Mutating a minibinder against a C_GCAxxG_C_C family protein

The surface this binder covers is a patch of helices and short connecting loops on a C_GCAxxG_C_C family protein from Methanomicrobiales. It mixes aliphatic and aromatic side chains with several lysines and a histidine. The binder is a helical miniprotein of 77 residues. Every complex described here is a computed model, and every binding outcome is a prediction drawn from those models, not a measurement.

Target sequence: MKSDPVTSAADLFAQGYNCSQSVFTAFAEENGLDPAIALKIATSFGGGIGRTGNVCGAVSGAILAIGLIHGMDSLQESGKKEQCYALDQEFIQKFTAKFGSIECTKLLGYNLGIPAEREEAGKKGVIKHICPGLVKGAAEILEELLKKDKDYRKT

Starting binder sequence: DFWDRLEDREEFSERDLEGLSAEEKRAIARRALARILNAQAEGDDVDDEDFFDLLALAMAADDAEIYFRARRLLLNQ

Mutations always refer to the binder. Each mutant is made from, and compared with, the parent sequence, meaning the best design so far.

The first mutant combines F12R in a loop, M59F in helix 4 and F68R in helix 5. The starting design has no reliable placement on the target, so the old residues have no contacts to describe. The predicted effect on binding is negative. The mutant cannot be placed either, leaving the result unexplained, and the starting design remains the parent sequence.

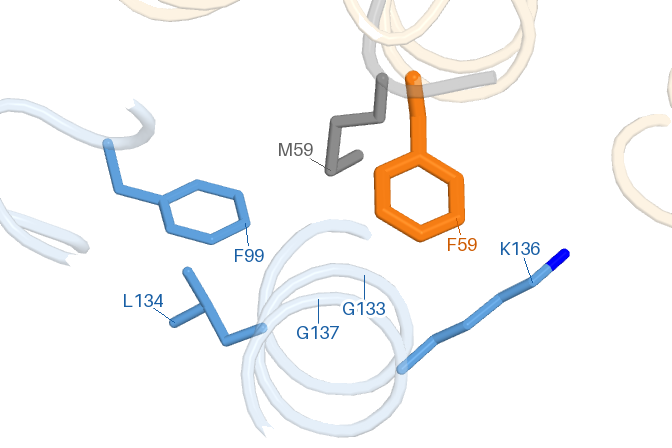
M59F is shown with the old side chain in gray, the new one in orange, and target residues including Phe99, Gly133 and Leu134 in blue. Only one of the repeated predictions is pictured each time, with dashes for its possible hydrogen bonds; a bond that most other predictions lack is treated as absent in the text.

Next, L55I changes a helix 4 leucine, whose contacts are likewise unknown, to its isomer. Relative to the parent sequence, it is predicted to strongly favor complex formation, and it is carried forward. The binder now takes a defined position, with its Ile55 against target Ile130. Isoleucine branches closer to the backbone than leucine, and that shape may fit this hydrophobic spot better.

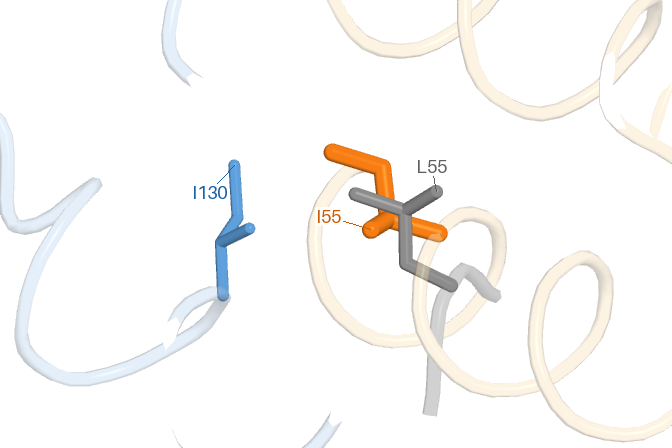
L55I is shown with target Ile130.

D48M and R71H alter two charged residues. Binder Asp48, in helix 4, forms a salt bridge with target Lys124. Binder Arg71, in helix 5, hydrogen bonds to the backbone of target Lys106 and Leu107 and rests on Gly109. In the model, the pair strongly disfavors complex formation, and the binder loses its defined position. Methionine cannot form a salt bridge and histidine lacks arginine's reach, so either could be responsible.

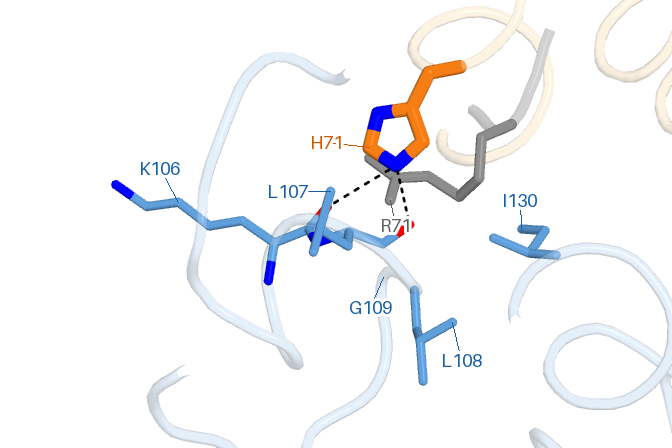
R71H is shown with target Lys106, Leu107 and Gly109.

A64E and F68V both fall in helix 5, where Ala64 touches target Phe99 and Phe68 lies across target Phe99, Gly100 and Lys106. Their computed effect on binding is strongly negative, and no dependable pose remains. Shrinking the aromatic ring may remove useful packing, while a carboxylate beside a hydrophobic surface may be costly.

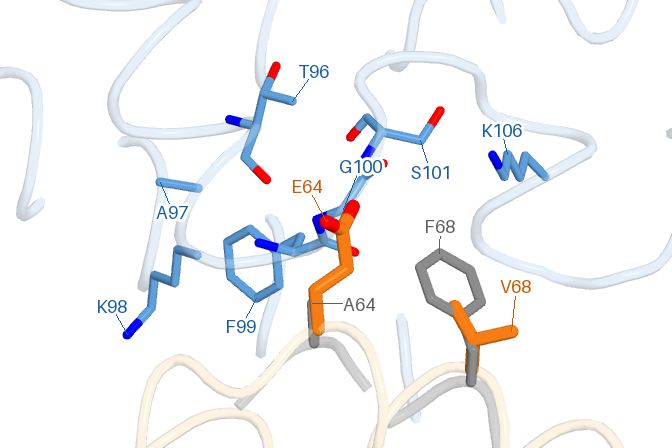
A64E and F68V are laid onto the parent's pose near target Phe99, Gly100 and Lys106.

F52Y adds a hydroxyl to a helix 4 ring that touches target Gly125, Val126 and His129. Relative to the parent sequence, it is predicted to disfavor complex formation. The binder shifts, and its Tyr52 meets target Val126, His129 and Ile130. Binder Tyr67 trades a backbone hydrogen bond at target Leu107 for one at Phe99, and binder Met59 loses its backbone hydrogen bond to target Lys98. Here the rearrangement apparently costs more than it returns.

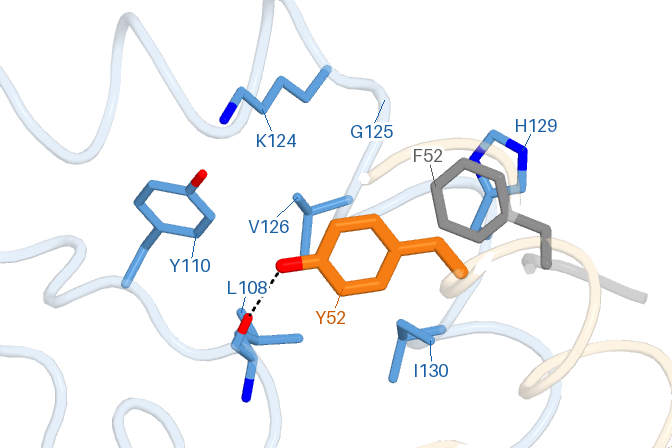
F52Y is shown with target Gly125, Val126, His129 and Ile130.

Another mutant pairs the same F52Y with L75E, replacing a helix 5 leucine that leans on target Gly109 and Tyr110. Together they are expected to leave complex formation about unaffected, and the parent sequence stays. In a shifted pose, binder Tyr52 hydrogen bonds to target Tyr110, while binder Glu75 makes no lasting contact. L75E seems to offset the cost of F52Y, perhaps by letting the binder settle differently.

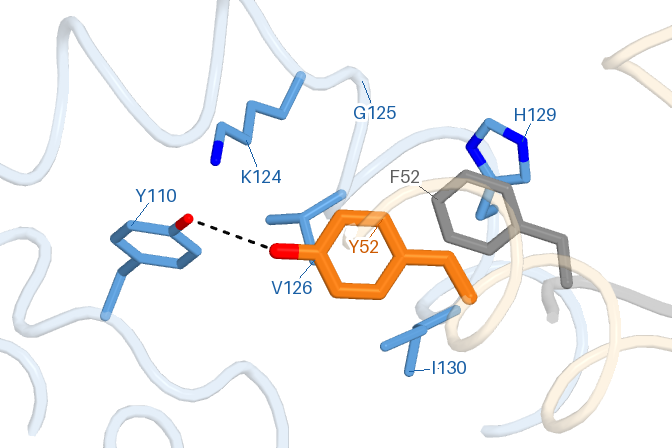
F52Y is shown with target Tyr110, Lys124, Val126 and His129.

F52V, M59I and D62E come next. Besides changing the Phe52 ring, they replace Met59, which lies among target Phe99, Ile130, Gly133 and Leu134, and the loop residue Asp62, which pairs with target Lys98. The predicted effect on binding is strongly negative, with no trustworthy pose. Valine and isoleucine may lack the reach of the residues they replace, though the three mutations cannot be separated.

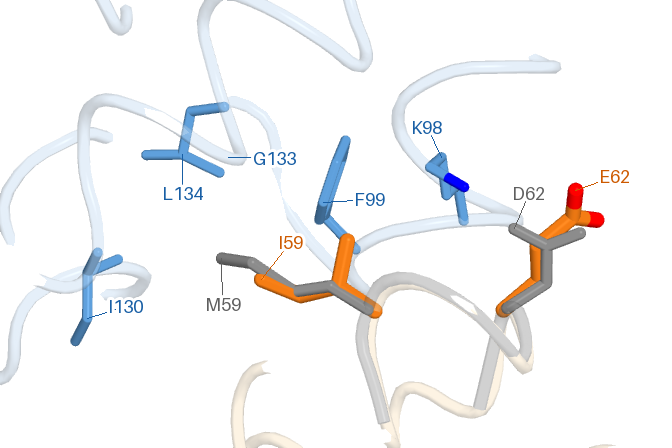
M59I and D62E are laid onto the parent's pose near target Lys98, Phe99 and Ile130.

E14W replaces a helix 2 glutamate with no lasting target contact, while D48E lengthens the acid paired with target Lys124. Relative to the parent sequence, the pair is modelled to favor complex formation, and both are kept. The binder shifts, and its Trp14 covers target Pro132 and Gly133 and hydrogen bonds to the backbone of Lys128 and His129. Binder Glu48 keeps the salt bridge and adds a hydrogen bond to target Tyr110. Both the broad indole ring and the longer acid plausibly help.

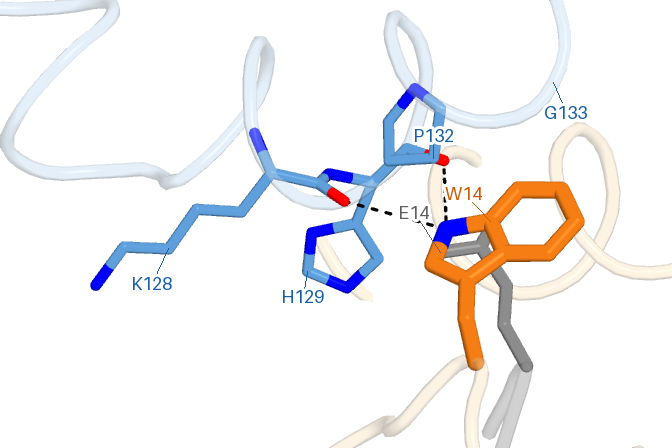
E14W is shown with the old binder laid onto the new pose, beside target Lys128, His129, Pro132 and Gly133.

W14F, A56G and F68V each shrink a side chain: the new tryptophan, an alanine that grazes target His129, and the ring now lying on target Lys98, Phe99 and Gly100. In the model, they strongly disfavor complex formation. Binder Phe14 and Gly56 hold no stable contact, Val68 only brushes target Phe99, and the shifted binder loses its Glu48 interactions. Lost packing at separate parts of the interface is a likely cause.

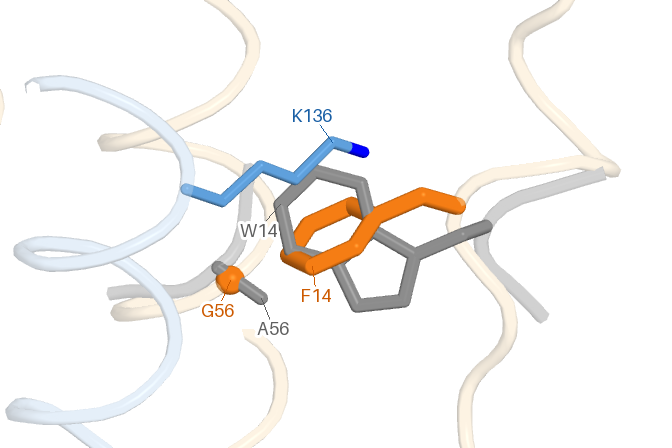
W14F and A56G are shown with the old binder laid onto the new pose, near target Lys136.

W14F and F68V are then made without A56G, replacing the same two rings. The computed effect on binding is strongly negative, and the binder has no reliable placement. The glycine is therefore not needed for a large loss, which points to one or both aromatic positions.

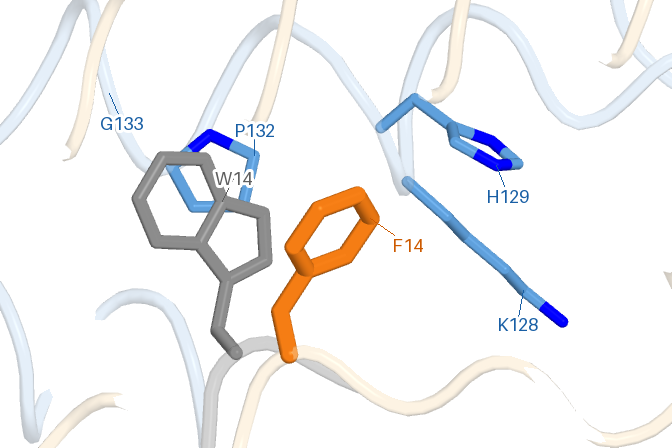
W14F is laid onto the parent's pose beside target Lys128, His129, Pro132 and Gly133.

M59Y alone replaces the methionine that sits against target Phe99, Ile130 and Gly133. Relative to the parent sequence, it is predicted to strongly disfavor complex formation, and no convincing pose emerges. This site probably suits a slender, flexible, nonpolar chain, which would also fit the losses in the mutants containing M59F and M59I.

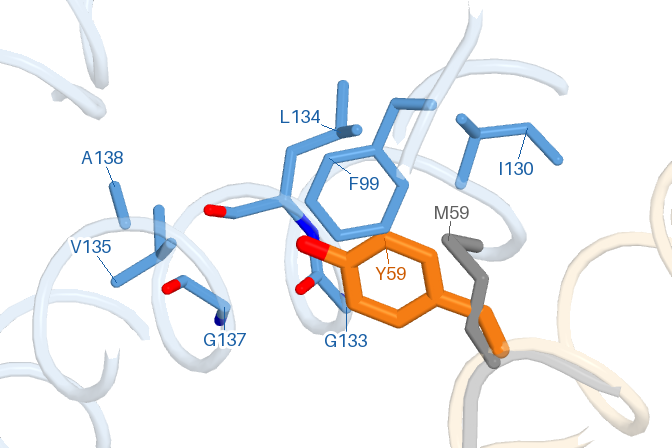
M59Y is laid onto the parent's pose among target Phe99, Ile130, Gly133 and Leu134.

W14Y, E49S and A56Y all surround target His129, which binder Trp14 bonds to through the backbone, Glu49 rests against and Ala56 lightly touches. They are expected to strongly disfavor complex formation. The model cannot position this mutant with confidence. Tyrosine may fail to reproduce the indole's geometry at 14 or crowd the interface at 56, and serine offers less surface at 49.

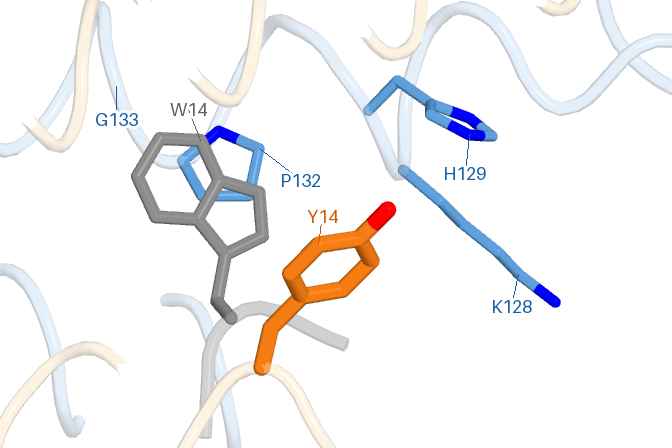
W14Y is laid onto the parent's pose beside target Lys128, His129, Pro132 and Gly133.

D45P, F52Y and A64Q follow. In this parent sequence, Phe52 touches target Val126 and His129, while Ala64 and the loop residue Asp45 make no lasting contact. The predicted effect on binding is positive, and all three are carried forward. Binder Tyr52 also reaches target Tyr110 and Ile130, and binder Gln64 hydrogen bonds to the backbone of target Ala97 and lies against Lys98. Binder Pro45 stays off the target but may stiffen its loop. Since F52Y alone was unfavorable earlier, its value probably depends on the surrounding sequence.

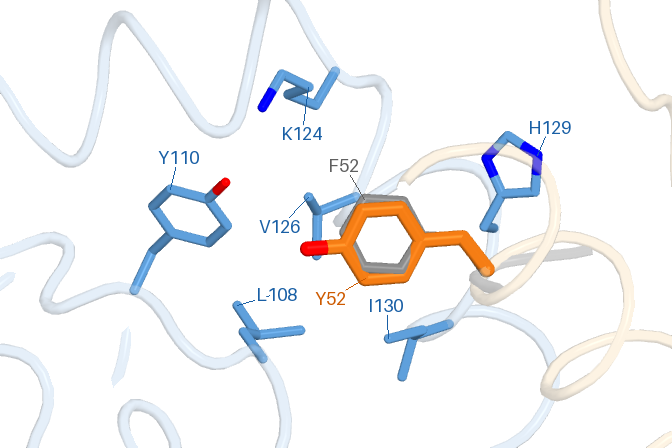
F52Y is shown with target Tyr110, Val126, His129 and Ile130.

Y52F and Q64E change that tyrosine and glutamine, and F68D replaces the ring over target Lys98, Phe99 and Gly100. Relative to the parent sequence, the set is computed to strongly disfavor complex formation. Binder Phe52 loses target Tyr110, binder Glu64 only skims target Ala97 and Lys98, and binder Asp68 finds no stable partner. Glutamate cannot donate glutamine's hydrogen bond and aspartate cannot cover what a ring does, which may explain why acids fare poorly even beside a lysine.

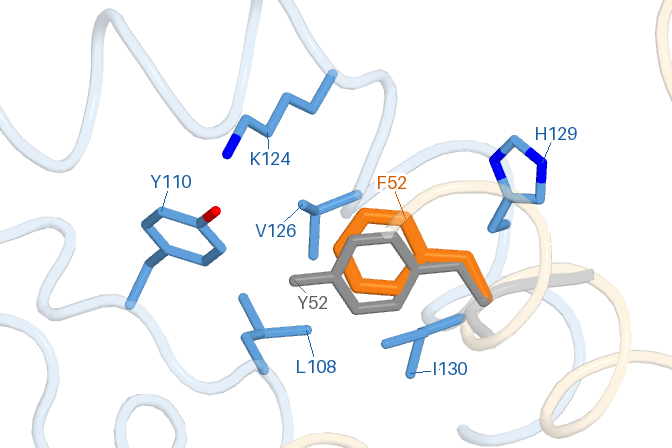
Y52F is shown with target Tyr110, Val126, His129 and Ile130.

E49L and A60R lie in helix 4, where Glu49 now just grazes target Lys124 and His129, and Ala60 has no regular partner. In the model, they disfavor complex formation. Binder Leu49 meets target His129, and binder Arg60 stays uninvolved. The cost may be indirect: binder Glu11 and Trp14 lose their polar links to target Lys128, and binder Phe12 leaves target His129.

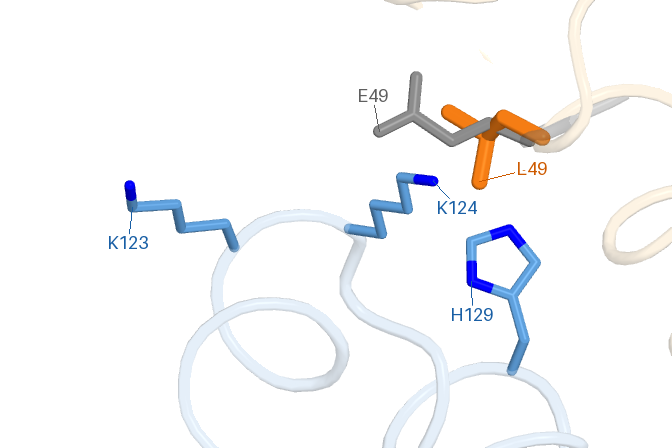
E49L is shown with target Lys123, Lys124 and His129.

W14F and F68D replace the indole at target Lys128, His129, Pro132 and Gly133 and the ring over target Phe99 and its neighbors. The predicted effect on binding is strongly negative. Binder Phe14 still covers target Pro132 and Gly133 but has no ring NH to bond to the backbone. Binder Asp68 makes no lasting contact, and its helix neighbors Gln64 and Arg71 lose hydrogen bonds to target Ala97 and Leu107, respectively. The ring at 68 may help hold helix 5 in place.

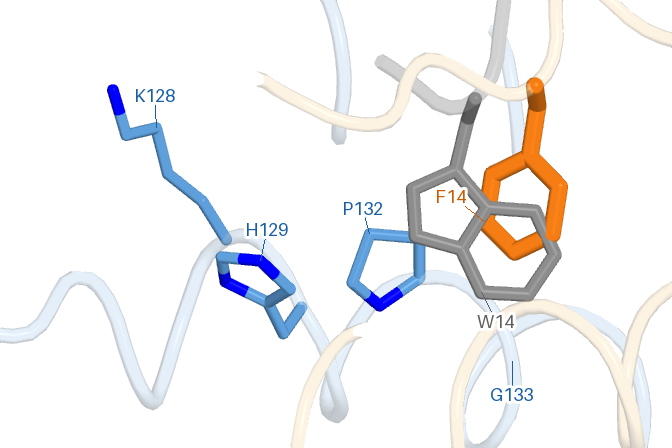
W14F is shown with target Lys128, His129, Pro132 and Gly133.

I28F changes a helix 3 residue with no stable target contact, and D53E lengthens a helix 4 aspartate that hydrogen bonds to target His129. Relative to the parent sequence, the pair is predicted to favor complex formation, and both are kept. Binder Phe28 remains off the target, and binder Glu53 rests against target His129 without the hydrogen bond. Binder Tyr52 gains target Lys124 but leaves Ile130, and binder Glu11 loses its salt bridge. These contacts do not readily explain the gain.

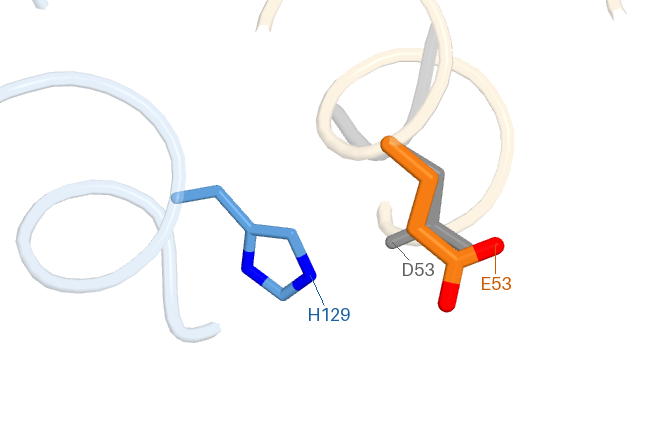
D53E is shown with target His129.

That mutant is the best design overall. It carries E14W, I28F, D45P, D48E, F52Y, D53E, L55I and A64Q, has a confidently modelled interface, and is predicted to bind far better than the starting design.

Final binder sequence: DFWDRLEDREEFSWRDLEGLSAEEKRAFARRALARILNAQAEGDPVDEEDFYELIALAMAADDQEIYFRARRLLLNQ

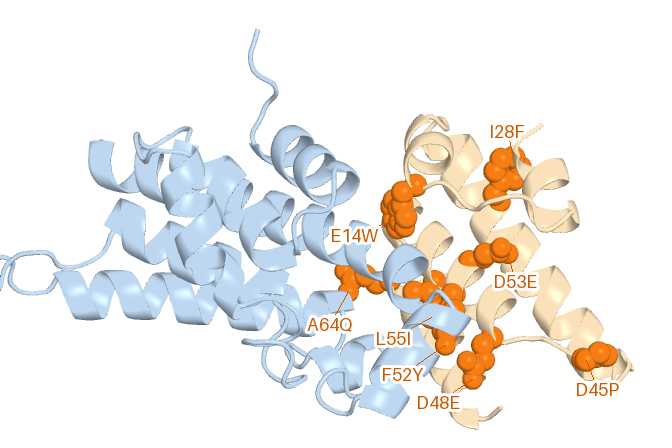
The final complex is shown with the target in pale blue, the binder in pale orange, and side chains that differ from the start as orange spheres.

Against this target, the predictions favor a closely fitted hydrophobic center, with binder Ile55 on target Ile130 and a flexible binder Met59 among target Phe99, Ile130 and Gly133. These two preferences rest on single mutations. Evidence from combined mutations supports flanking aromatics: tryptophan at 14, to cover target Pro132 and bond to the nearby backbone, and phenylalanine at 68, over target Phe99. Position 52 suits a ring against target Val126 and His129, with the choice of tyrosine or phenylalanine depending on context.

Around that center, the favored design offers hydrogen bonds to the target's backbone from binder Gln64, Tyr67 and Arg71, and sets binder Glu18, Glu48 and Asp62 against target Lys136, Lys124 and Lys98, respectively, though none of these is tested alone. The predictions argue against rings or branching at 59, smaller rings at 14, small or charged residues at 68, glutamate at 64, and giving up the charged residues at 48 and 71 together.